# Design review: an antibody Fv against an archaeal ASCH domain-containing protein

Target, an ASCH domain-containing protein from Archaea: MKALSLKQPWADLIVQGKKIIETRKWRTNFRGEFYIHASKSFDKKNCESFGIKNPVTGALIGKVELVNVKEYKNKKEFDEDYRKHFAKNFVRYGYLLRNIKRINPVPYKGKLNFFEVKTKHLNSV

Starting Fv: VH: QVQLVESGPGLVQPSQSLSITCTVSGFSLSNYDIHWVRQSPGKGLEWLGVIFEFGITQYNAAFISRLSITKDNSKSQVFFKMNSLQPNDTAVYYCDRGPTSYDKTGYWGQGTLVTVSA VL: DVLMTQSPLSLPVSLGDQASISCRSSQTFYLYPLSQFLEWYLQKPGQSPKLLIYKASDRAYGVPDRFSGSGSGTDFTLKISRVEAEDLGVYYCFQMGTSPDTFGGGTKLEIK

Backbone model:
């Protein structure tokens, strides 16, 4: 199963169901379930503003389904979806997410972009 | 011409489910988010949830355990279902399409009164 | 949840008066100002709410220029420069910046 790394609080906003669009520079043909990975580094200032004092980091924290990819033609279209993606800086693509499942955190090293996770290490969750 | 019309049962018995259909015209549901709001004397206006243009939903946490919003783009219909109604769920229920940067009008249905027997 | 507090709850006026309605949020948004997601609605008796102002200060299509919105941070104001009979009803502020979206409790504008 694939995983995608995000900094906190953005990873946690996904597993709470508040952030339903993950924004990226590049489109993807991938569709299906993947792990949300909370990266080791985190955004302390934004964590505090969302009431997250001790974010989980360096771990798999949930699962979601990538159902479609939206292309933003310009910043105006992008900013209309702010409540869905929580991103300030314009990027071309939004990954539409549903079927959110929180899991007990599983320590795991993150990588850039989608990466494969060895699922047999996760059977205890 | 953009229009939204709610159609609901009027009277519901306690513990029963509520089903309301929002029928839209003048636009495609595949391009716009549809929100659900209710209004009651005791609580004023309450946002219940949204179905986004791509069919993904968000619900107010107070209602998430008993609320389901779905749609059929080809029929221009949004379906609202809420389970386990109680007398304090008595309200006027609205569907709405808010303003966008391309259309600075907010469009609301006329609302449908749902009364839950005491 | 973002709590939206309106004041006053009731605002009696004479026709031709200025009216001012306050809306305060319990928090601001860190990445974008709340003003980008703040709306004002008027509900007349027997009608659905009608959008007056969006983005805190922009008038919706067809709204007279006697209506103006202002504010920043957590404090927002709707002003009516000369109240007309058609302006009577209940005014609501509304934030749509984070789920759940939340309304203020309403301000009833009525003839004294």
């Amino acid at each position: 199963m694939k995983a995608l790394s995000l900094k906190q609080p953005w990873a946690d906003l996904i597993v709470q169901g508040k952030k339903i669009i993950e924004t990226r520079k590049w489109r993807t043909n991938f569709r299906g379930e993947f792990y949300i990975h909370a990266s080791k580094s985190f955004d302390k200032k934004n964590c505090e503003s969302f009431g997250i004092k001790n974010p989980v980091t360096g771990a798999l924290i949930g699962k979601v389904e990538l159902v479609n990819v939206k292309e933003y033609k310009n910043k105006k279209e992008f900013d209309e979806d702010y409540r869905k993606h929580f991103a300030k800086n314009f990027v071309r693509y939004g990954y539409l997410l549903r079927n959110i499942k929180r899991i007990n955190p599983v320590p795991y090293k993150g990588k850039l972009n989608f990466f494969e996770v060895k699922t047999k290490h996760l059977n205890s969750v | 011409q953009v229009q939204l019309v709610e159609s609901g049962p009027g009277l519901v018995q306690p513990s029963q489910s509520l089903s309301i259909t929002c029928t839209v015209s003048g636009f495609s549901l595949s391009n716009y988010d549809i929100h659900w709001v209710r209004q009651s004397p005791g609580k004023g206006l309450e946002w219940l949830g949204v179905i986004f243009e791509f069919g993904i939903t968000q619900y107010n946490a107070a209602f998430i355990s008993r609320l389901s919003i779905t749609k059929d783009n080809s029929k221009s219909q949004v379906f609202f279902k809420m389970n386990s109604l109680q007398p304090n769920d008595t309200a006027v229920y609205y569907c709405d399409r808010g303003p966008t940067s391309y259309d600075k009008t907010g469009y609301w249905g006329q609302g449908t009164l749902v009364t839950v027997s005491a | 949840d973002v709590l939206m507090t309106q004041s006053p709850l009731s605002l009696p006026v004479s026709l031709g008066d200025q009216a001012s309605i306050s809306c305060r949020s319990s928090q601001t948004f860190y990445l974008y100002p709340l003003s980008q997601f703040l709306e004002w609605y008027l509900q007349k008796p027997g009608q659905s709410p009608k959008l007056l102002i969006y983005k805190a200060s922009d008038r919706a299509y067809g709204v007279p220029d006697r209506f103006s919105g202002s504010g920043s941070g957590t404090d927002f104001t709707l002003k009516i420069s000369r109240v007309e009979a058609e302006d009577l009803g209940v005014y609501y502020c509304f934030q749509m910046g984070t789920s759940p979206d939340t309304f203020g409790g309403g301000t009833k504008l009525e003839i004294k």

The site combines a hydrophobic patch at target Ile20 and Leu96 with a largely helical stretch carrying Glu80, Tyr82, Arg83 and Lys84. Initially, CDR-H2 covers the patch, CDR-H3 meets Glu80 and CDR-L1 gathers around Tyr82. Numbering is sequential along each chain and follows no antibody scheme.

Structures and outcomes alike are computed: each verdict comes from a predicted interface, not an assay. Each round is compared with its parent, the best design so far.

## Loops around the site

Round 1 makes heavy-chain Phe52Ile + Ile56Ser + Ser101Arg and light-chain Phe37Tyr. With these, the binder is predicted to grip the target far worse. In the parent, heavy-chain Phe52 and Ile56 cover target Ile20, Ser101 hydrogen-bonds to target Glu80, and light-chain Phe37 rests on target Tyr82. The variant cannot be placed reliably, so no single edit can be blamed.

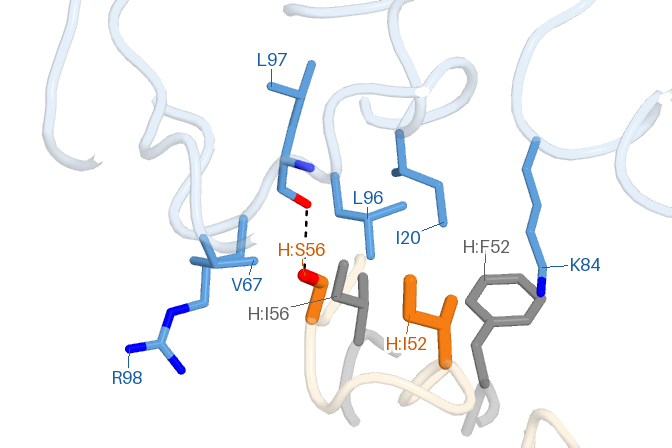
Heavy-chain Phe52Ile + Ile56Ser near target Ile20, Lys84 and Leu96, with old side chains gray, new ones orange and target residues blue. These views use one predicted model apiece and draw its polar contacts as dashes; the text counts only contacts that most of the models share.

In round 2, the predicted effect of light-chain Leu31Pro + Tyr32Pro on binding is detrimental. Position 31 trades packing against target Trp10 and Tyr82 for a backbone hydrogen bond to Tyr82. Position 32 keeps its packing but loses a hydrogen bond to target Asp79. A new bond from heavy-chain Tyr102 to target Glu77 apparently does not compensate.

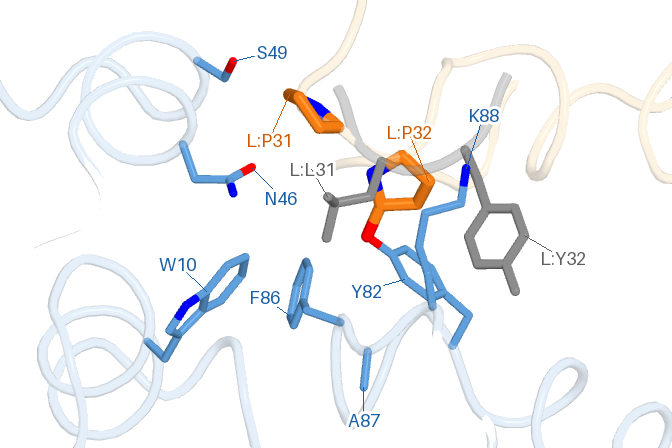
Light-chain Leu31Pro + Tyr32Pro near target Trp10, Tyr82 and Lys88.

When round 3 introduces heavy-chain Phe52Leu + Ser101Thr and light-chain Tyr30His + Ser99Glu, the modelled complex is far weaker. The edits alter residues that meet target Ile20, Lys84, Glu80 and Ser49. No dependable pose emerges to show which change matters, and the starting design remains the parent.

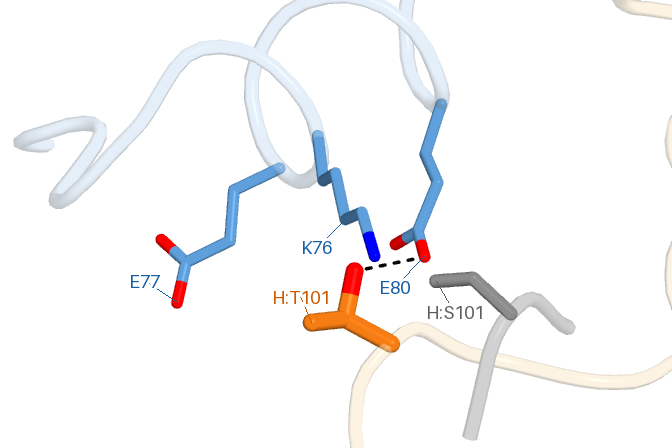
Heavy-chain Ser101Thr beside target Lys76, Glu77 and Glu80.

With heavy-chain Ser30Thr and light-chain Thr98Val, the round 4 binder is predicted to grip better. Heavy-chain position 30 has no lasting contact before or after, and light-chain position 98 goes from grazing target Phe86 to grazing Lys18. The contacts do not explain the gain. Both edits are carried forward.

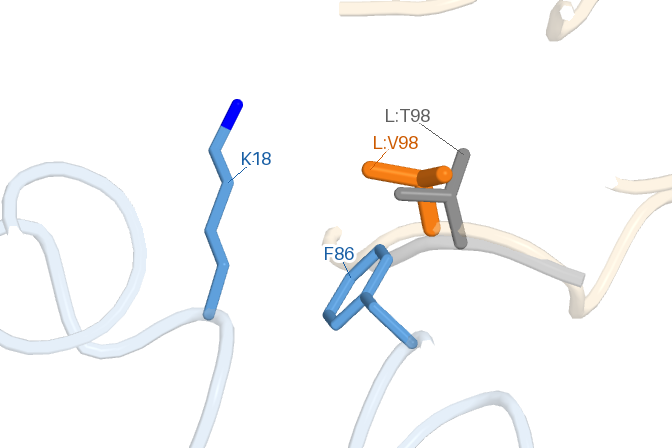
Light-chain Thr98Val with target Lys18 and Phe86.

## The hydrophobic patch and the Tyr82 surface

Round 5 pairs heavy-chain Ile56Leu with light-chain Phe29Val, and the computed effect on binding is strongly detrimental. Ile56 lies against target Ile20 and Leu96, whereas Phe29 has no stable partner. The variant's placement is uncertain. Either a poorer fit on the patch or a changed CDR-L1 shape could be responsible.

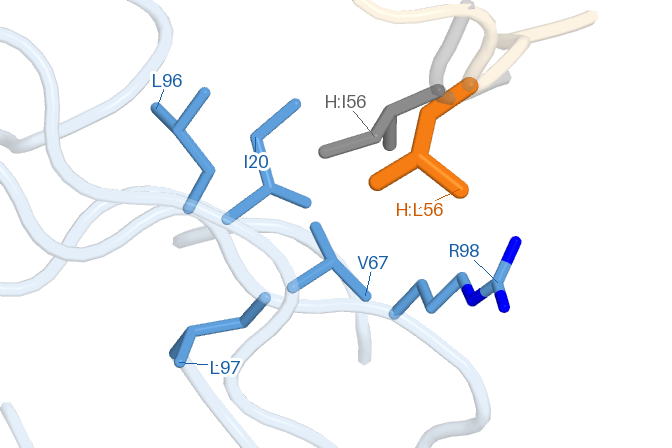
Heavy-chain Ile56Leu near target Ile20, Leu96 and Arg98.

When round 6 introduces heavy-chain Ile56Ser and light-chain Pro33Leu, the predicted complex is tighter. The pose shifts: Ser56 sits against target Arg98, and Leu33 reaches target Asp79 and Tyr82, where proline had no steady contact. Heavy-chain Phe54 gains target Leu97 and light-chain Tyr30 gains target Phe50, while heavy-chain Glu53 loses its salt bridges to target Lys70 and Lys84. Added packing may outweigh that loss, though neither edit is isolated. Both enter the parent.

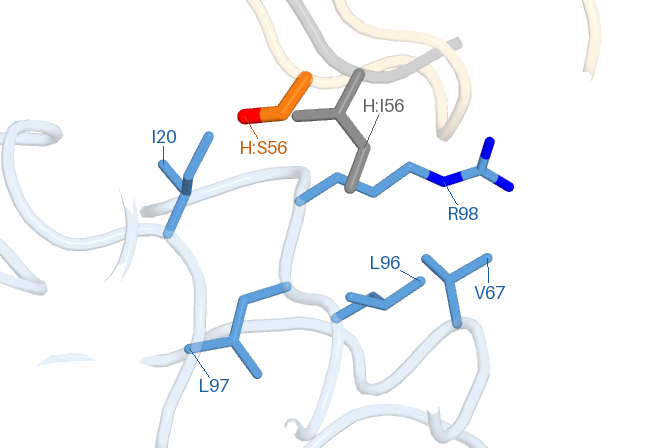
Heavy-chain Ile56Ser near target Ile20, Leu96 and Arg98.

With heavy-chain Phe54Tyr + Ser56Ile in round 7, the modelled grip is far worse. Tyr54 keeps target Leu96 but gives up Ile20 and Leu97, which Ile56 now touches. Light-chain Lys55 also loses a salt bridge to target Glu80. The added hydroxyl may suit the nonpolar patch poorly, or isoleucine may no longer fit the shifted pose.

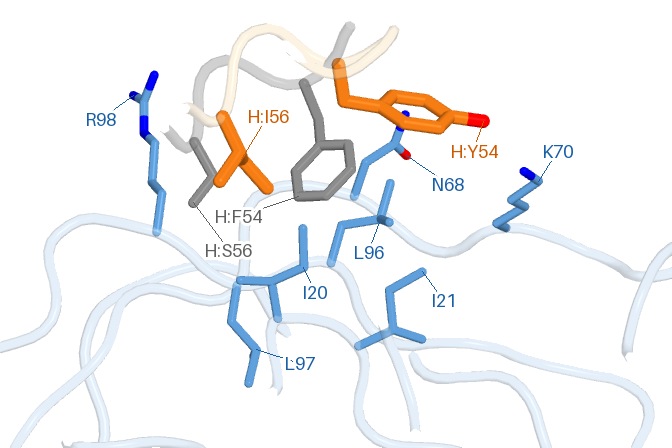
Heavy-chain Phe54Tyr + Ser56Ile with target Ile20, Leu96, Leu97 and Arg98.

In round 8, the predicted effect of light-chain Tyr30Leu + Met96Pro is roughly neutral. Leu30 loses the packing on target Phe50 and the backbone hydrogen bond to target Tyr82, while Pro96 preserves a backbone bond to target Arg83. A regained salt bridge between heavy-chain Glu53 and target Lys84 may offset the losses. The parent is unchanged.

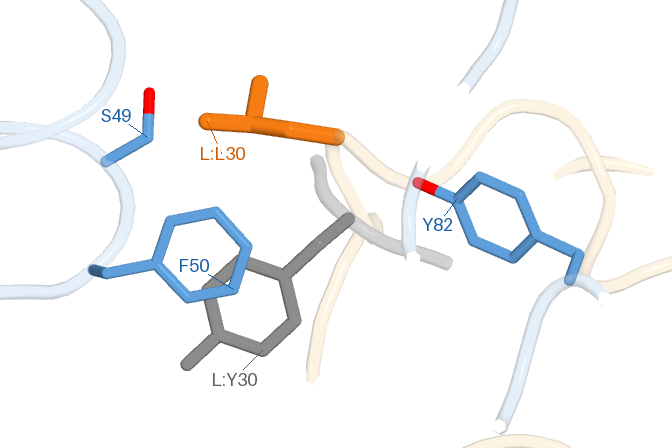
Light-chain Tyr30Leu beside target Ser49, Phe50 and Tyr82.

When round 9 introduces heavy-chain Phe54Ile and light-chain Phe37Asn, the computed complex is much weaker. Ile54 holds target Leu96 and Leu97 but misses Ile20. The small, polar Asn37 leaves target Glu80 and Tyr82 altogether. Both rings probably supply reach that their replacements lack, but their shares cannot be separated.

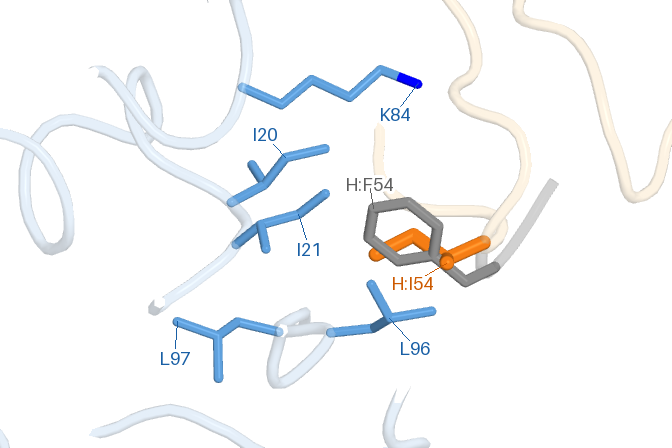
Heavy-chain Phe54Ile with target Ile20, Leu96 and Leu97.

## Arg83, Glu80 and the CDR-L1 edge

With heavy-chain Gln58Arg and light-chain Tyr30Leu, the round 10 binder is expected to grip far worse. Gln58 hydrogen-bonds to target Arg83 and the backbone of Gly17 and Lys18. Arg58 still finds backbone partners but brings positive charge close to Arg83, while Leu30 only brushes target Phe50. Since Leu30 is tolerated in round 8, repulsion is the likelier cause.

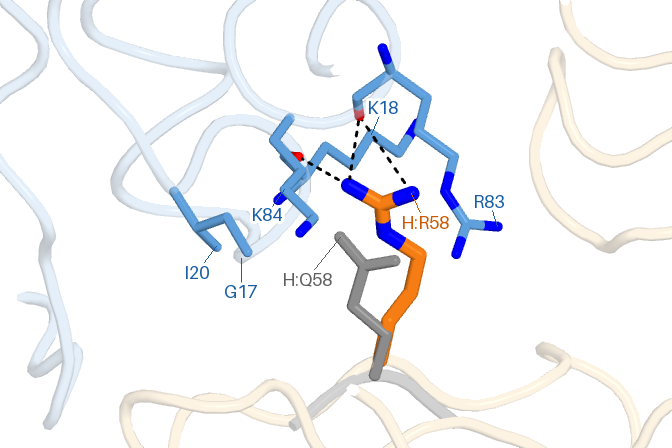
Heavy-chain Gln58Arg near target Gly17, Lys18 and Arg83.

Round 11 combines heavy-chain Gln58Asp with light-chain Phe29Thr + Tyr30Trp + Lys55Ile, and the predicted effect is severely detrimental. Ile55 cannot form the parent's salt bridge to target Glu80, and the residues meeting target Gly17 and Phe50 change too. Without a trustworthy pose, the cause stays open.

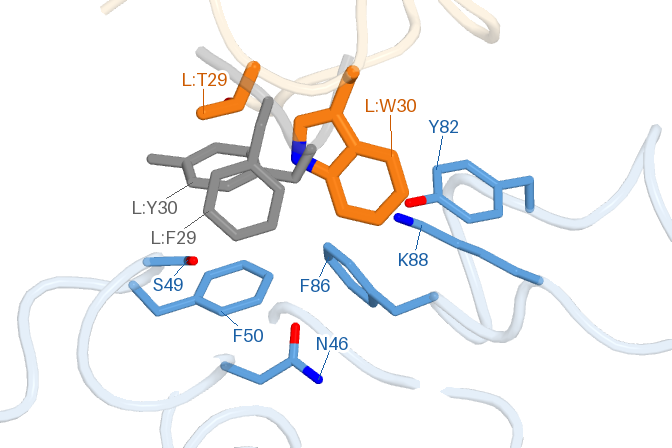
Light-chain Phe29Thr + Tyr30Trp, laid onto the parent's pose, near target Ser49, Phe50 and Tyr82.

When round 12 introduces heavy-chain Ser101Tyr and light-chain Tyr30Leu + Tyr32Pro + Ala56Val, the modelled complex is tighter. Tyr101 lies against target Lys76 and bonds to Glu80 through its own backbone. Leu30 keeps target Phe50, Pro32 releases target Tyr82 and Lys88, and Val56 makes no steady contact.

Elsewhere, heavy-chain Glu53 regains target Lys70, heavy-chain Tyr102 packs against target Glu77, and light-chain Leu31 meets target Trp10. These gains plausibly outweigh the losses, which include the bond from heavy-chain Gln58 to target Arg83. All four edits are kept, with credit going to the set.

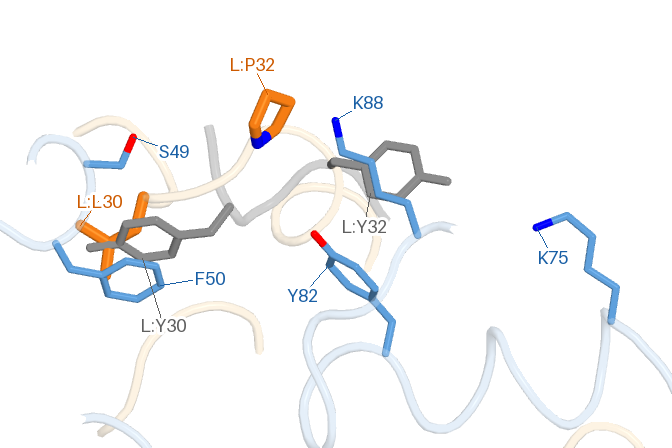
Light-chain Tyr30Leu + Tyr32Pro with target Phe50, Tyr82 and Lys88.

## CDR-H2 and the target strands

With heavy-chain His35Leu + Phe54Asp in round 13, the predicted grip is far worse. His35 only skims target Arg83, whereas Phe54 covers target Ile20, Leu96 and Leu97. Burying a carboxylate there would probably be costly, but the variant has no reliable pose and Leu35 may contribute.

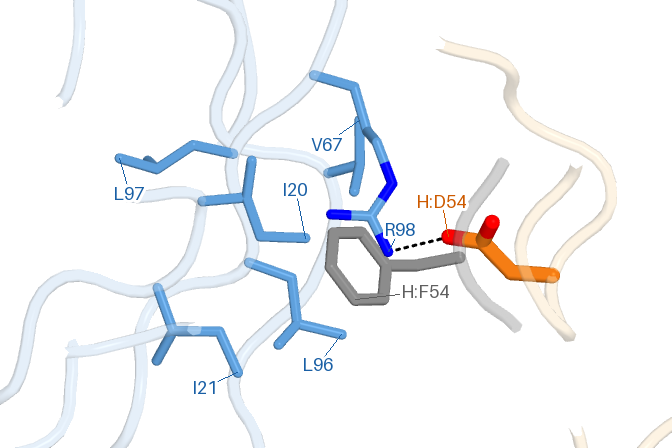
Heavy-chain Phe54Asp with target Ile20, Leu96 and Leu97.

In round 14, the computed effect of heavy-chain Phe52Leu + Phe54Trp + Tyr101Arg and light-chain Leu34Ile is strongly detrimental. In a shifted pose, Trp54 extends to target Ile21 and Val67, and Arg101 forms a salt bridge with target Glu80. However, Leu52 loses target Lys84, Ile34 loses target Tyr82, Arg83 and Phe86, and heavy-chain Tyr102 leaves target Glu77. Attractive local contacts seemingly cannot replace packing along the helical stretch.

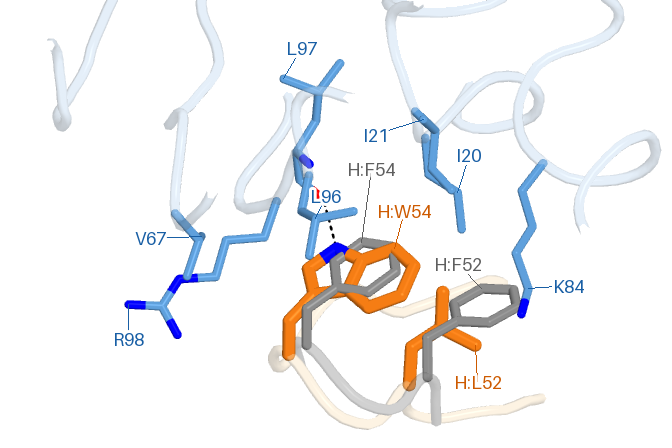
Heavy-chain Phe52Leu + Phe54Trp near target Ile20, Val67, Lys84 and Leu96.

## The whole interface

The best design comes from round 12, carries the edits of rounds 4, 6 and 12, and is predicted to bind far better than the start, with a confidently modelled interface.

Its sequence: VH: QVQLVESGPGLVQPSQSLSITCTVSGFSLTNYDIHWVRQSPGKGLEWLGVIFEFGSTQYNAAFISRLSITKDNSKSQVFFKMNSLQPNDTAVYYCDRGPTYYDKTGYWGQGTLVTVSA VL: DVLMTQSPLSLPVSLGDQASISCRSSQTFLLPLLSQFLEWYLQKPGQSPKLLIYKVSDRAYGVPDRFSGSGSGTDFTLKISRVEAEDLGVYYCFQMGVSPDTFGGGTKLEIK

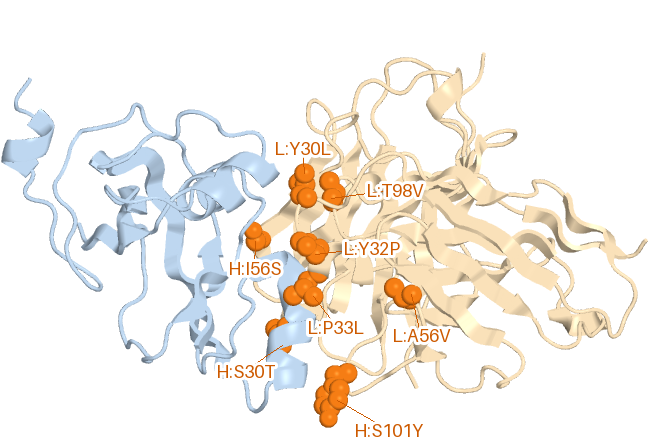
The final complex, with the target pale blue, the binder pale orange and side chains that differ from the start as orange spheres.

The predictions favor nonpolar cover on two surfaces. Heavy-chain Phe52 and Phe54 cover the patch around target Ile20, with a small Ser56 beside target Arg98. Light-chain Leu33, Leu34 and Phe37 surround target Tyr82, while Leu30 and Leu31 extend that packing to target Phe50 and Trp10.

Around these, they favor acidic heavy-chain Asp33 and Glu53 opposite target Lys84 and Lys70, neutral Gln58 at the target Gly17 backbone, and tyrosines at heavy-chain 101 and 102 along target Lys76, Glu77 and Glu80.

They argue against replacing heavy-chain Phe52, heavy-chain Phe54 or light-chain Phe37, and against charge at heavy-chain 58 or arginine at 101. Each of those changes is tested only alongside others, so these cautions are inferences.